The target is a periplasmic protein from Enterobacteriaceae, possibly a single domain of it. The binding site lies across a set of strands and their neighbouring loops, and mixes nonpolar side chains with polar and charged ones. The binder is an 80-residue minibinder that meets this surface mainly through helices 1 and 3.

Target sequence: MKKLMIAITLATVAAAPAHAINAKYREQLERSGCNEMNAGQGCDIHKTKAQNAAEAKKSQNFSKFAGTYSVFLRNGQRIGNKIIVVKPHEVRYNGHLAERPRVVNGVLLFSVQEAQFSITSTHGNELGTWFNDANDTGGTIGR

Starting binder sequence: QEEEKEDKILAEVAKISNKLIEFIEKAKDEKQLNEIEKKIEKFFDKYEKENKGSRAAKWIRNLMFALLNFYEKKEKELEQ

Computed backbone of the complex, before any changes:
């Protein structure tokens, strides 16, 4: 259904030759190195190609967070022992690749199905949290 | 777009949490920790209200619990 709706939407655009008002937007895309798929989703049309490339490289370097982590409920009960493994360019949960791992403003973010995870690091102290939308559970992440 | 807005909120809250961790690490007595606890509550109450009804509010609440666990660990260290 979602793919079909996207295809229907694309088929209805026929007035493209009169898009003088879009020339500025196209220039921003070209200058920034963004495309319509990633603009506003990891690529900033107000930055240069070099700036976007540098930020993309930083967002995919997890070295500061490298190691293993356990998952706990809010009450401190451990429910996942050493279940998160972070390597410089890879995050695994229970042996499987995590979804969309990225560093945003010094925070490692990733998801596993409907669970969302975040880890920060300050001088070797990690502050980690998670929550699962499917069952409204959540808690902490620790070493 | 919605994922980017959530990422921005999470990153902003996490940056402030890092500053709070630094305050907790530098605290020398329980009086200073009590002041930090007030900052934690005020900060997270603000962000939870601003994101009420969203996924971000639940995530922010869990971040608060993680930070308070760190705070309690420091509190026990100062009692020694």
């Amino acid at each position: 259904m979602k793919k079909l709706m996207i295809a229907i939407t694309l088929a209805t655009v026929a007035a493209a030759p009169a898009h003088a008002i879009n020339a500025k937007y196209r220039e921003q895309l070209e200058r920034s190195g963004c495309n319509e798929m990633n603009a506003g989703q990891g690529c900033d049309i107000h930055k240069t190609k070099a700036q976007n490339a540098a930020e993309a490289k930083k967002s995919q370097n997890f070295s500061k967070f490298a190691g293993t982590y356990s998952v706990f409920l809010r009450n401190g009960q451990r429910i996942g022992n050493k279940i998160i493994v972070v390597k410089p360019h890879e995050v695994r949960y229970n042996g499987h690749l995590a979804e969309r791992p990225r560093v945003v403003n010094g925070v490692l973010l990733f998801s596993v199905q409907e669970a969302q995870f975040s880890i920060t690091s300050t001088h070797g102290n990690e502050l980690g949290t998670w929550f699962n939308d499917a069952n409204d559970t959540g808690g902490t992440i620790g070493r | 777009q919605e994922e980017e807005k959530e990422d921005k909120i999470l990153a902003e809250v996490a940056k402030i949490s890092n500053k709070l961790i630094e305050f907790i690490e530098k605290a020398k007595d329980e009086k200073q920790l009590n002041e930090i606890e007030k900052k934690i509550e005020k900060f997270f109450d603000k962000y939870e209200k601003e994101n009420k009804g969203s996924r971000a509010a639940k995530w922010i609440r869990n971040l608060m619990f993680a930070l308070l666990n760190f705070y309690e660990k420091k509190e026990k260290e100062l009692e020694q």

All structures and binding outcomes here are computational predictions drawn from modelled interfaces, not measurements. Each step mutates the template, the best design so far. Initially, helix 1 runs from target R100 and R102 past V104, V107 and L109 to T122 and N125, while helix 3 reaches target R74, L127, T129 and F131.

## Step 1

With E3P and A11G in helix 1, the modelled interaction stays about the same. Proline gives up the salt bridge to target R100, and glycine trades packing on target V104 and N105 for a backbone hydrogen bond to N105. New contacts from binder E4 and W59 may offset the losses. The template is unchanged.

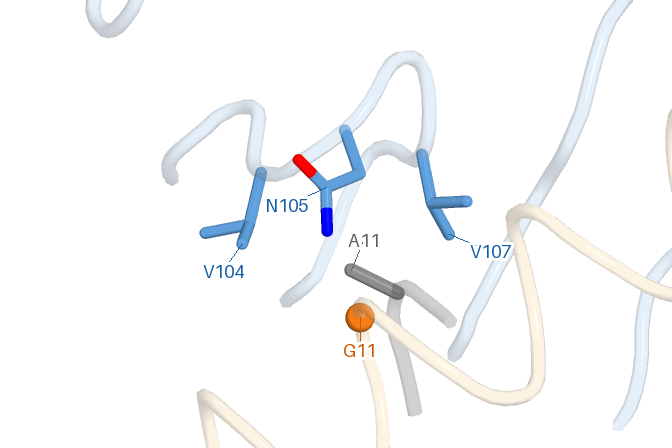
A11G beside target V104, N105 and V107, with the old side chain in gray, the new in orange and target residues in blue. Each close-up shows one of several predicted models, with close polar atoms joined by dashes; a bond that most other predictions lack is treated as absent in the text.

## Step 2

R55N, in a binder loop, and F70L, in helix 3, are predicted to leave binding much as it was. N55 loses the arginine's contact with target D133, and L70 leaves target N125 and only grazes T140. Neither original contact appears essential, and neither mutation is kept.

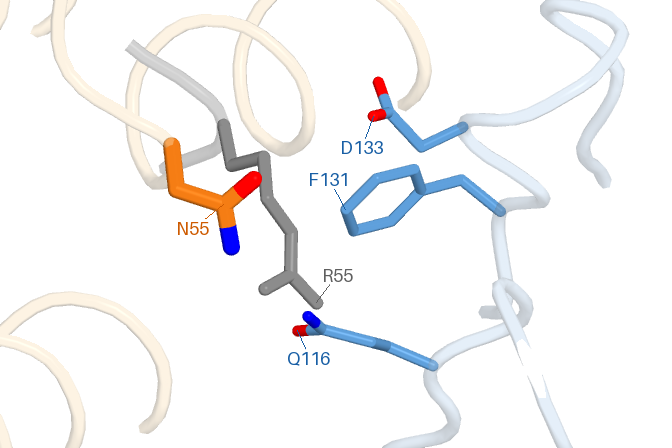
R55N near target Q116, F131 and D133.

## Step 3

A14T and W59H together are predicted to strengthen binding. In helix 1, threonine keeps the contact with target V107 and extends to T120. In helix 3, histidine retains target F131 and adds Q116 and W130. Both residues can combine packing with hydrogen bonding, which plausibly suits this partly polar surface, though their contributions cannot be separated. This design becomes the template.

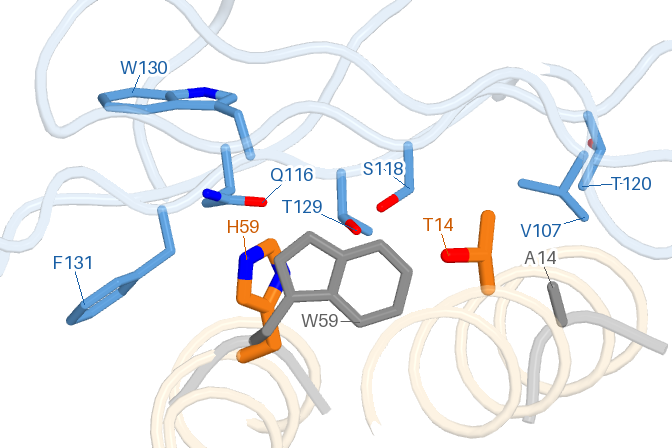
W59H and A14T with target V107, Q116, T120, W130 and F131.

## Step 4

The variant carrying D7R, E25R, L63A and F65M is expected to be a much weaker binder, and is discarded. It has no reliable modelled placement. D7R puts a positive charge where aspartate paired with target R102, making repulsion a plausible cause. However, the other mutations also alter residues that touch target N125, T129 and R74.

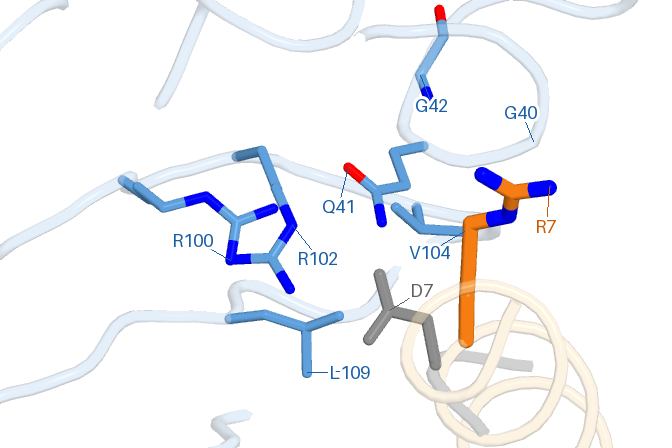
D7R near target R100, R102, V104 and L109.

## Step 5

With E4K, L10A, T14L and R55Y, the modelled interaction gets weaker. L14 adds target S118, but A10 loses its light contacts, K4 remains marginal, and Y55 exchanges a salt bridge to target D133 for packing on F131. Binder H59 also shifts from target Q116 and W130 toward F117 and T129. The losses seem to outweigh the added packing, and the template stands.

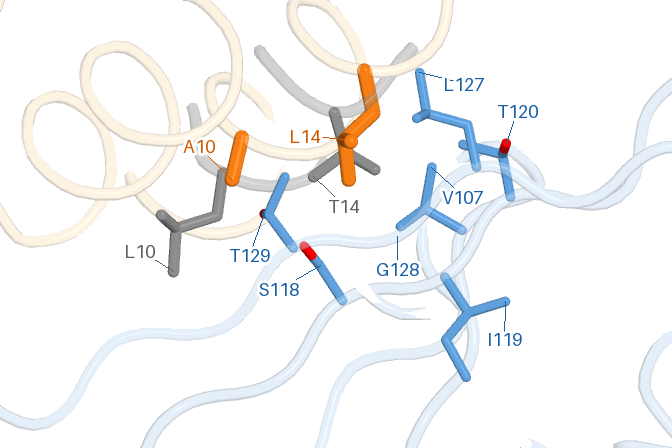
T14L and L10A with target V107, S118 and T120.

## Step 6

E4R, A11I, E25F and F65V are predicted to weaken binding sharply, and are not retained. The complex cannot be modelled with confidence. Binder A11 sits against target V104 and V107, where a branched isoleucine may not fit, and F25 cannot reproduce the glutamate's hydrogen bond to target N125. No single cause can be assigned.

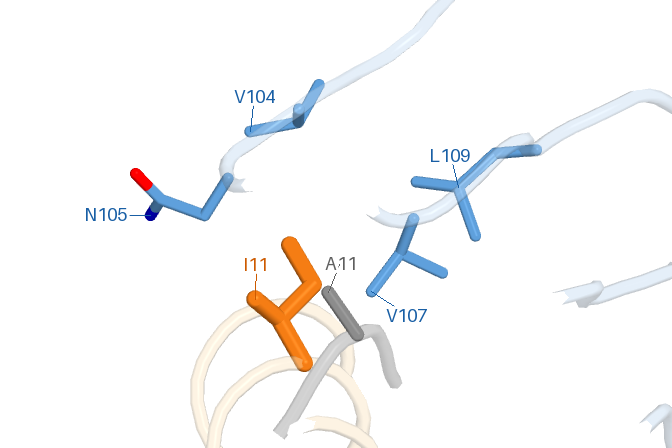
A11I against target V104, N105, V107 and L109.

## Step 7

The design with F65K and F70M, both in helix 3, is predicted to bind about as well as the template, which stays in place. Lysine packs against target R74 as phenylalanine did, despite the like charge, so this contact does not seem to need a ring. Position 70 has no persistent target contact before or after.

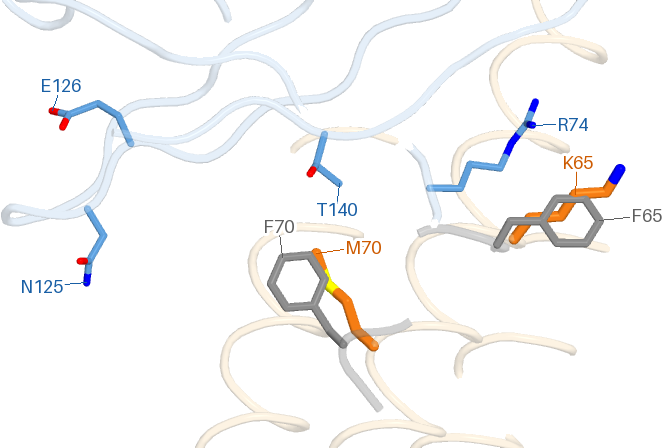
F65K and F70M near target R74, N125, E126 and T140.

## Step 8

Combining D7L with F65L gives a design predicted to bind far worse, with no dependable docked arrangement. Leucine at position 7 could still offer a nonpolar surface to target V104 and L109, but cannot form a salt bridge with R102. Since position 65 has just tolerated lysine, D7L is the likelier cause, although it is not isolated. Both are dropped.

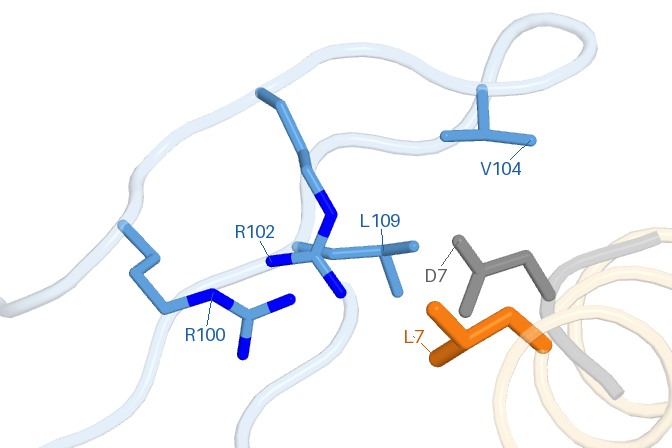
D7L beside target R100, R102, V104 and L109.

## Step 9

E22R and F65M leave the modelled interaction essentially unchanged, and are not carried forward. R22 in helix 1 gains packing on target N125 and a hydrogen bond to its backbone, without evident benefit. M65 still rests on target R74, which suggests that F65M alone does not account for the loss in step 4.

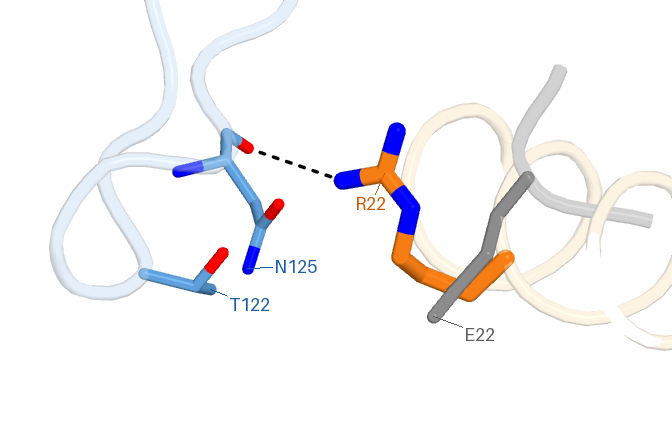
E22R with target T122 and N125.

## Step 10

F65I with F70L is predicted to make little difference to binding. Isoleucine preserves the packing on target R74, and leucine, like the phenylalanine it replaces, finds no lasting partner. These exchanges among nonpolar residues add no new chemistry to the interface, and the template remains.

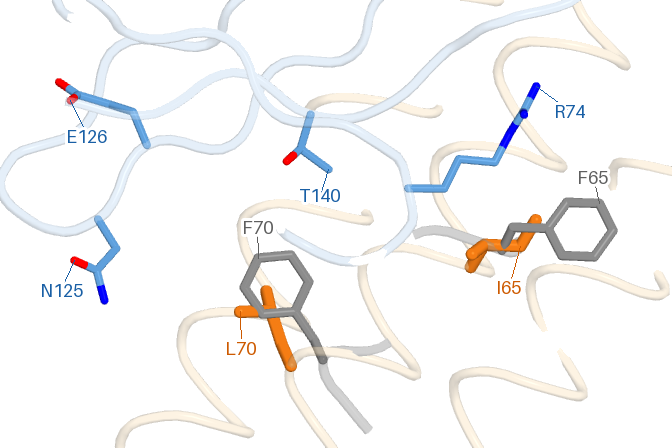
F65I and F70L near target R74, N125, E126 and T140.

## Step 11

On introducing A11P and N62D, the modelled interaction gets much weaker and the binder's placement becomes uncertain. Proline may distort helix 1 where it meets target V104 and V107. In helix 3, N62 hydrogen-bonds to target R74 and packs on G138; aspartate might suit the arginine but also brings negative charge near target D136. Either could contribute, and both are set aside.

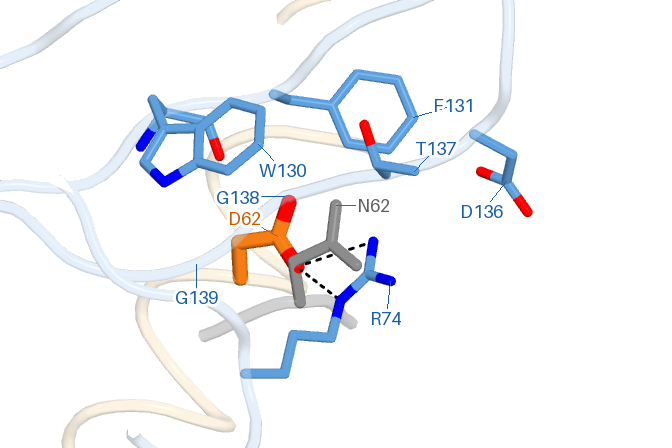
N62D near target R74, F131, D136 and G138.

## Step 12

The D7E and F70W variant is expected to be a weaker binder and is not adopted. E7 keeps the salt bridge to target R102 and adds one to R100, but no longer packs on V104. W70 makes no consistent target contact. The longer acid may fit less well despite the extra charge pairing, though an indirect effect of tryptophan remains possible.

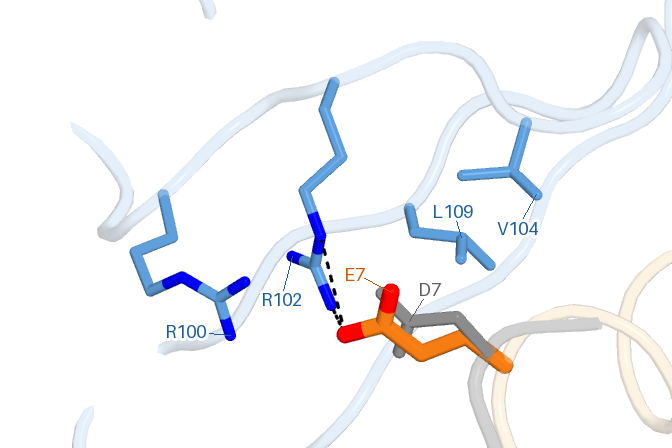
D7E with target R100, R102, V104 and L109.

## Step 13

Paired with K8M, D7E yields a design predicted to bind worse. M8 packs on target N105, while E7 holds R102 and again loses V104. Binder K15 leaves target V107, and binder K58 loses its salt bridge to target D133. The recurring result suggests that aspartate's shorter reach suits position 7, and the template keeps it.

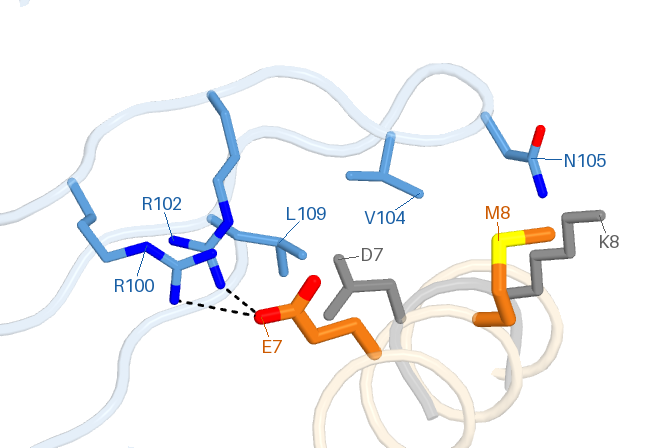
D7E and K8M near target R102, V104, N105 and L109.

## Step 14

T14E and L63E are predicted to weaken binding greatly, and no trustworthy complex emerges. The original residues pack against the target strands, T14 on V107 and T120, and L63 on T129. Placing carboxylates there probably strips them of water without supplying a positive partner. The template is retained.

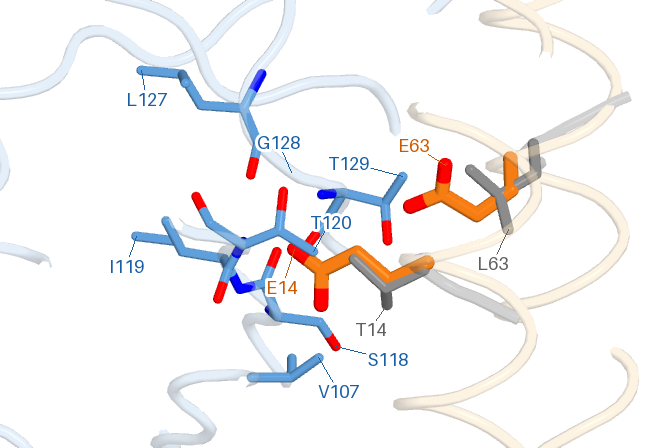
T14E and L63E, with the variant laid onto the earlier design's pose, near target V107, T120 and T129.

## Step 15

With K15A, N18I, N62S and F65E, the modelled interaction gets much stronger. In helix 1, I18 exchanges a hydrogen bond to target T122 for packing across E126, L127 and G128, while A15 gives up the lysine's hydrogen bond to the target N105 backbone. In helix 3, S62 keeps a hydrogen bond to target R74 and packs on F131, and E65 adds a salt bridge to R74.

The broader nonpolar contact and new charge pair are plausible sources of the gain, but neither is tested alone. All four mutations enter the template, even though binder E25 now lies near the like-charged target E126.

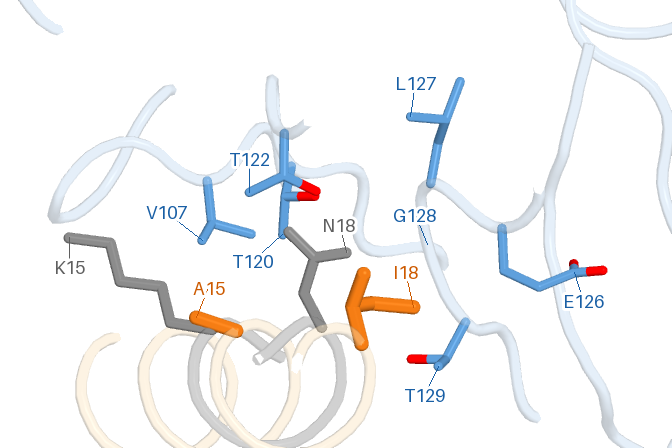
N18I and K15A with target V107, T120, T122, E126, L127 and G128.

## Step 16

Adding A15L and L63Q produces a design that is predicted to bind better, and it becomes the template. Leucine packs on target V107 and T120, which alanine only brushed. Glutamine preserves the packing on target T129 and adds a hydrogen bond, as a neutral amide can with a threonine. Either or both may account for the improvement.

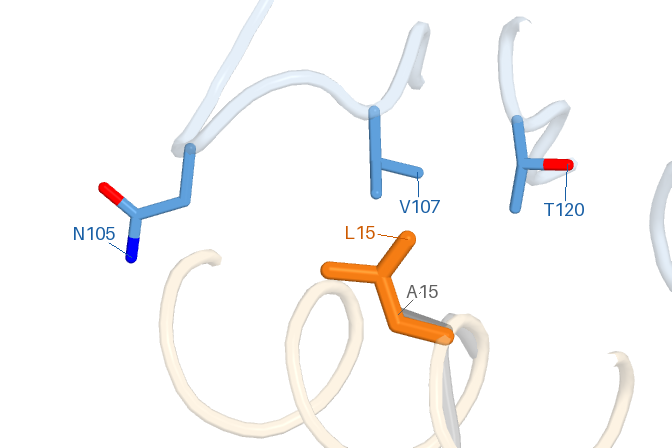
A15L beside target N105, V107 and T120.

## Step 17

The combination of E3N, L10R, E25L and N69D is expected to be a far weaker binder, and is not kept. N3 loses the salt bridge to target R100 and the hydrogen bond to Q41, and D69 loses hold of target R74. R10 leaves target L109 and pairs with D133, apparently displacing binder K58, while binder H59 loses target Q116 and W130. L25 removes the like-charge encounter with target E126, but any benefit seems overwhelmed.

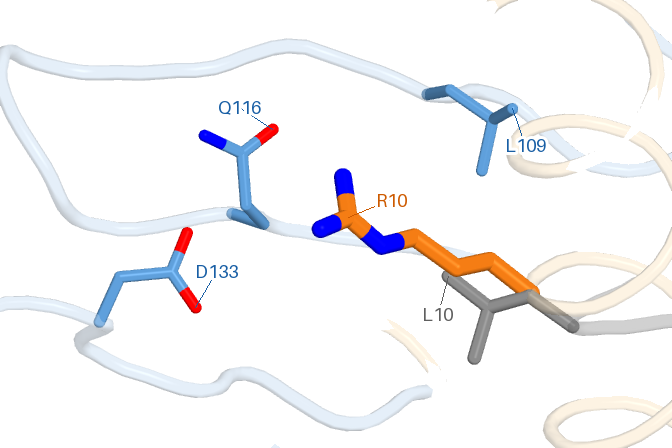
R10 of the L10R mutation with target L109, Q116 and D133.

## Step 18

L15W and K73R are predicted to weaken binding, so the template stays. Tryptophan keeps target V107 and T120, adds G106 and T122, and hydrogen-bonds to the N105 backbone. R73 packs on target N75 and hydrogen-bonds to its backbone. These added contacts do not explain the decline; strain from the bulky indole is one possibility.

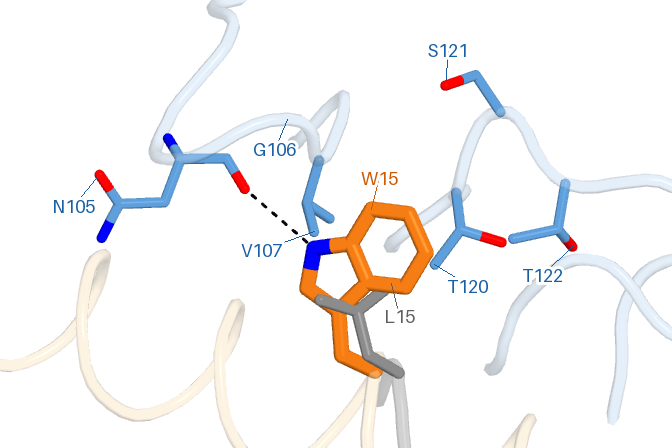
L15W among target N105, G106, V107, T120 and T122.

## Step 19

With A11V and F70H, the modelled interaction gets weaker, and neither is adopted. V11 adds target L109 to its contacts with V104 and V107, and H70 replaces packing on target E126 with a hydrogen bond. However, binder D7, L10 and H59 lose contact with target V104, L109 and Q116, respectively. The larger residue at position 11 may push its neighbours off the surface.

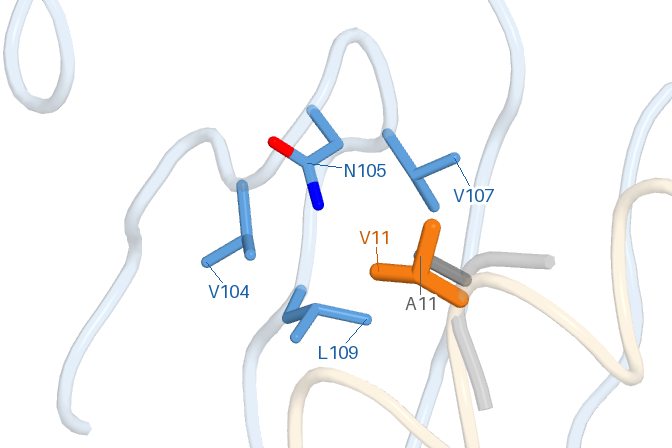
A11V against target V104, N105, V107 and L109.

## What the predictions favor

The best design is the template from step 16, which carries A14T, K15L, N18I, W59H, N62S, L63Q and F65E. It has a confidently modelled interface and is predicted to bind far better than the starting design.

Final binder sequence: QEEEKEDKILAEVTLISIKLIEFIEKAKDEKQLNEIEKKIEKFFDKYEKENKGSRAAKHIRSQMEALLNFYEKKEKELEQ

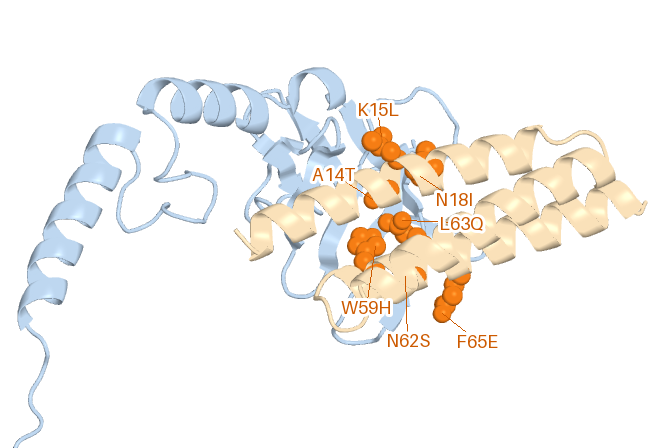
The whole final complex, with the target pale blue, the binder pale orange and side chains that differ from the start as orange spheres.

Because mutations were made in groups, preferences at single positions are inferences. Along helix 1, the predictions favor a short acid at position 7 facing target R102, and a small residue at 11 against target V104 and V107. Medium-sized nonpolar residues suit the rest of this face: L10 on target L109 and Q116, L15 on V107 and T120, and I18 on T120 and E126 to G128. Between them, the compact, polar T14 hydrogen-bonds to target S118.

Along helix 3, they favor neutral hydrogen-bonding side chains, with H59 against target Q116, T129, W130 and F131, and Q63 against T129. Binder S62, E65 and N69 surround target R74 with hydrogen bonds and a complementary charge, while binder K58 pairs with target D133.

The predictions disfavor designs that replace D7, put a larger residue or proline at 11, place acids at 14 and 63, or introduce arginine at 10 or tryptophan at 15. Extra contacts alone do not ensure better predicted binding; this target appears to favor side chains that match its local chemistry without displacing their neighbours.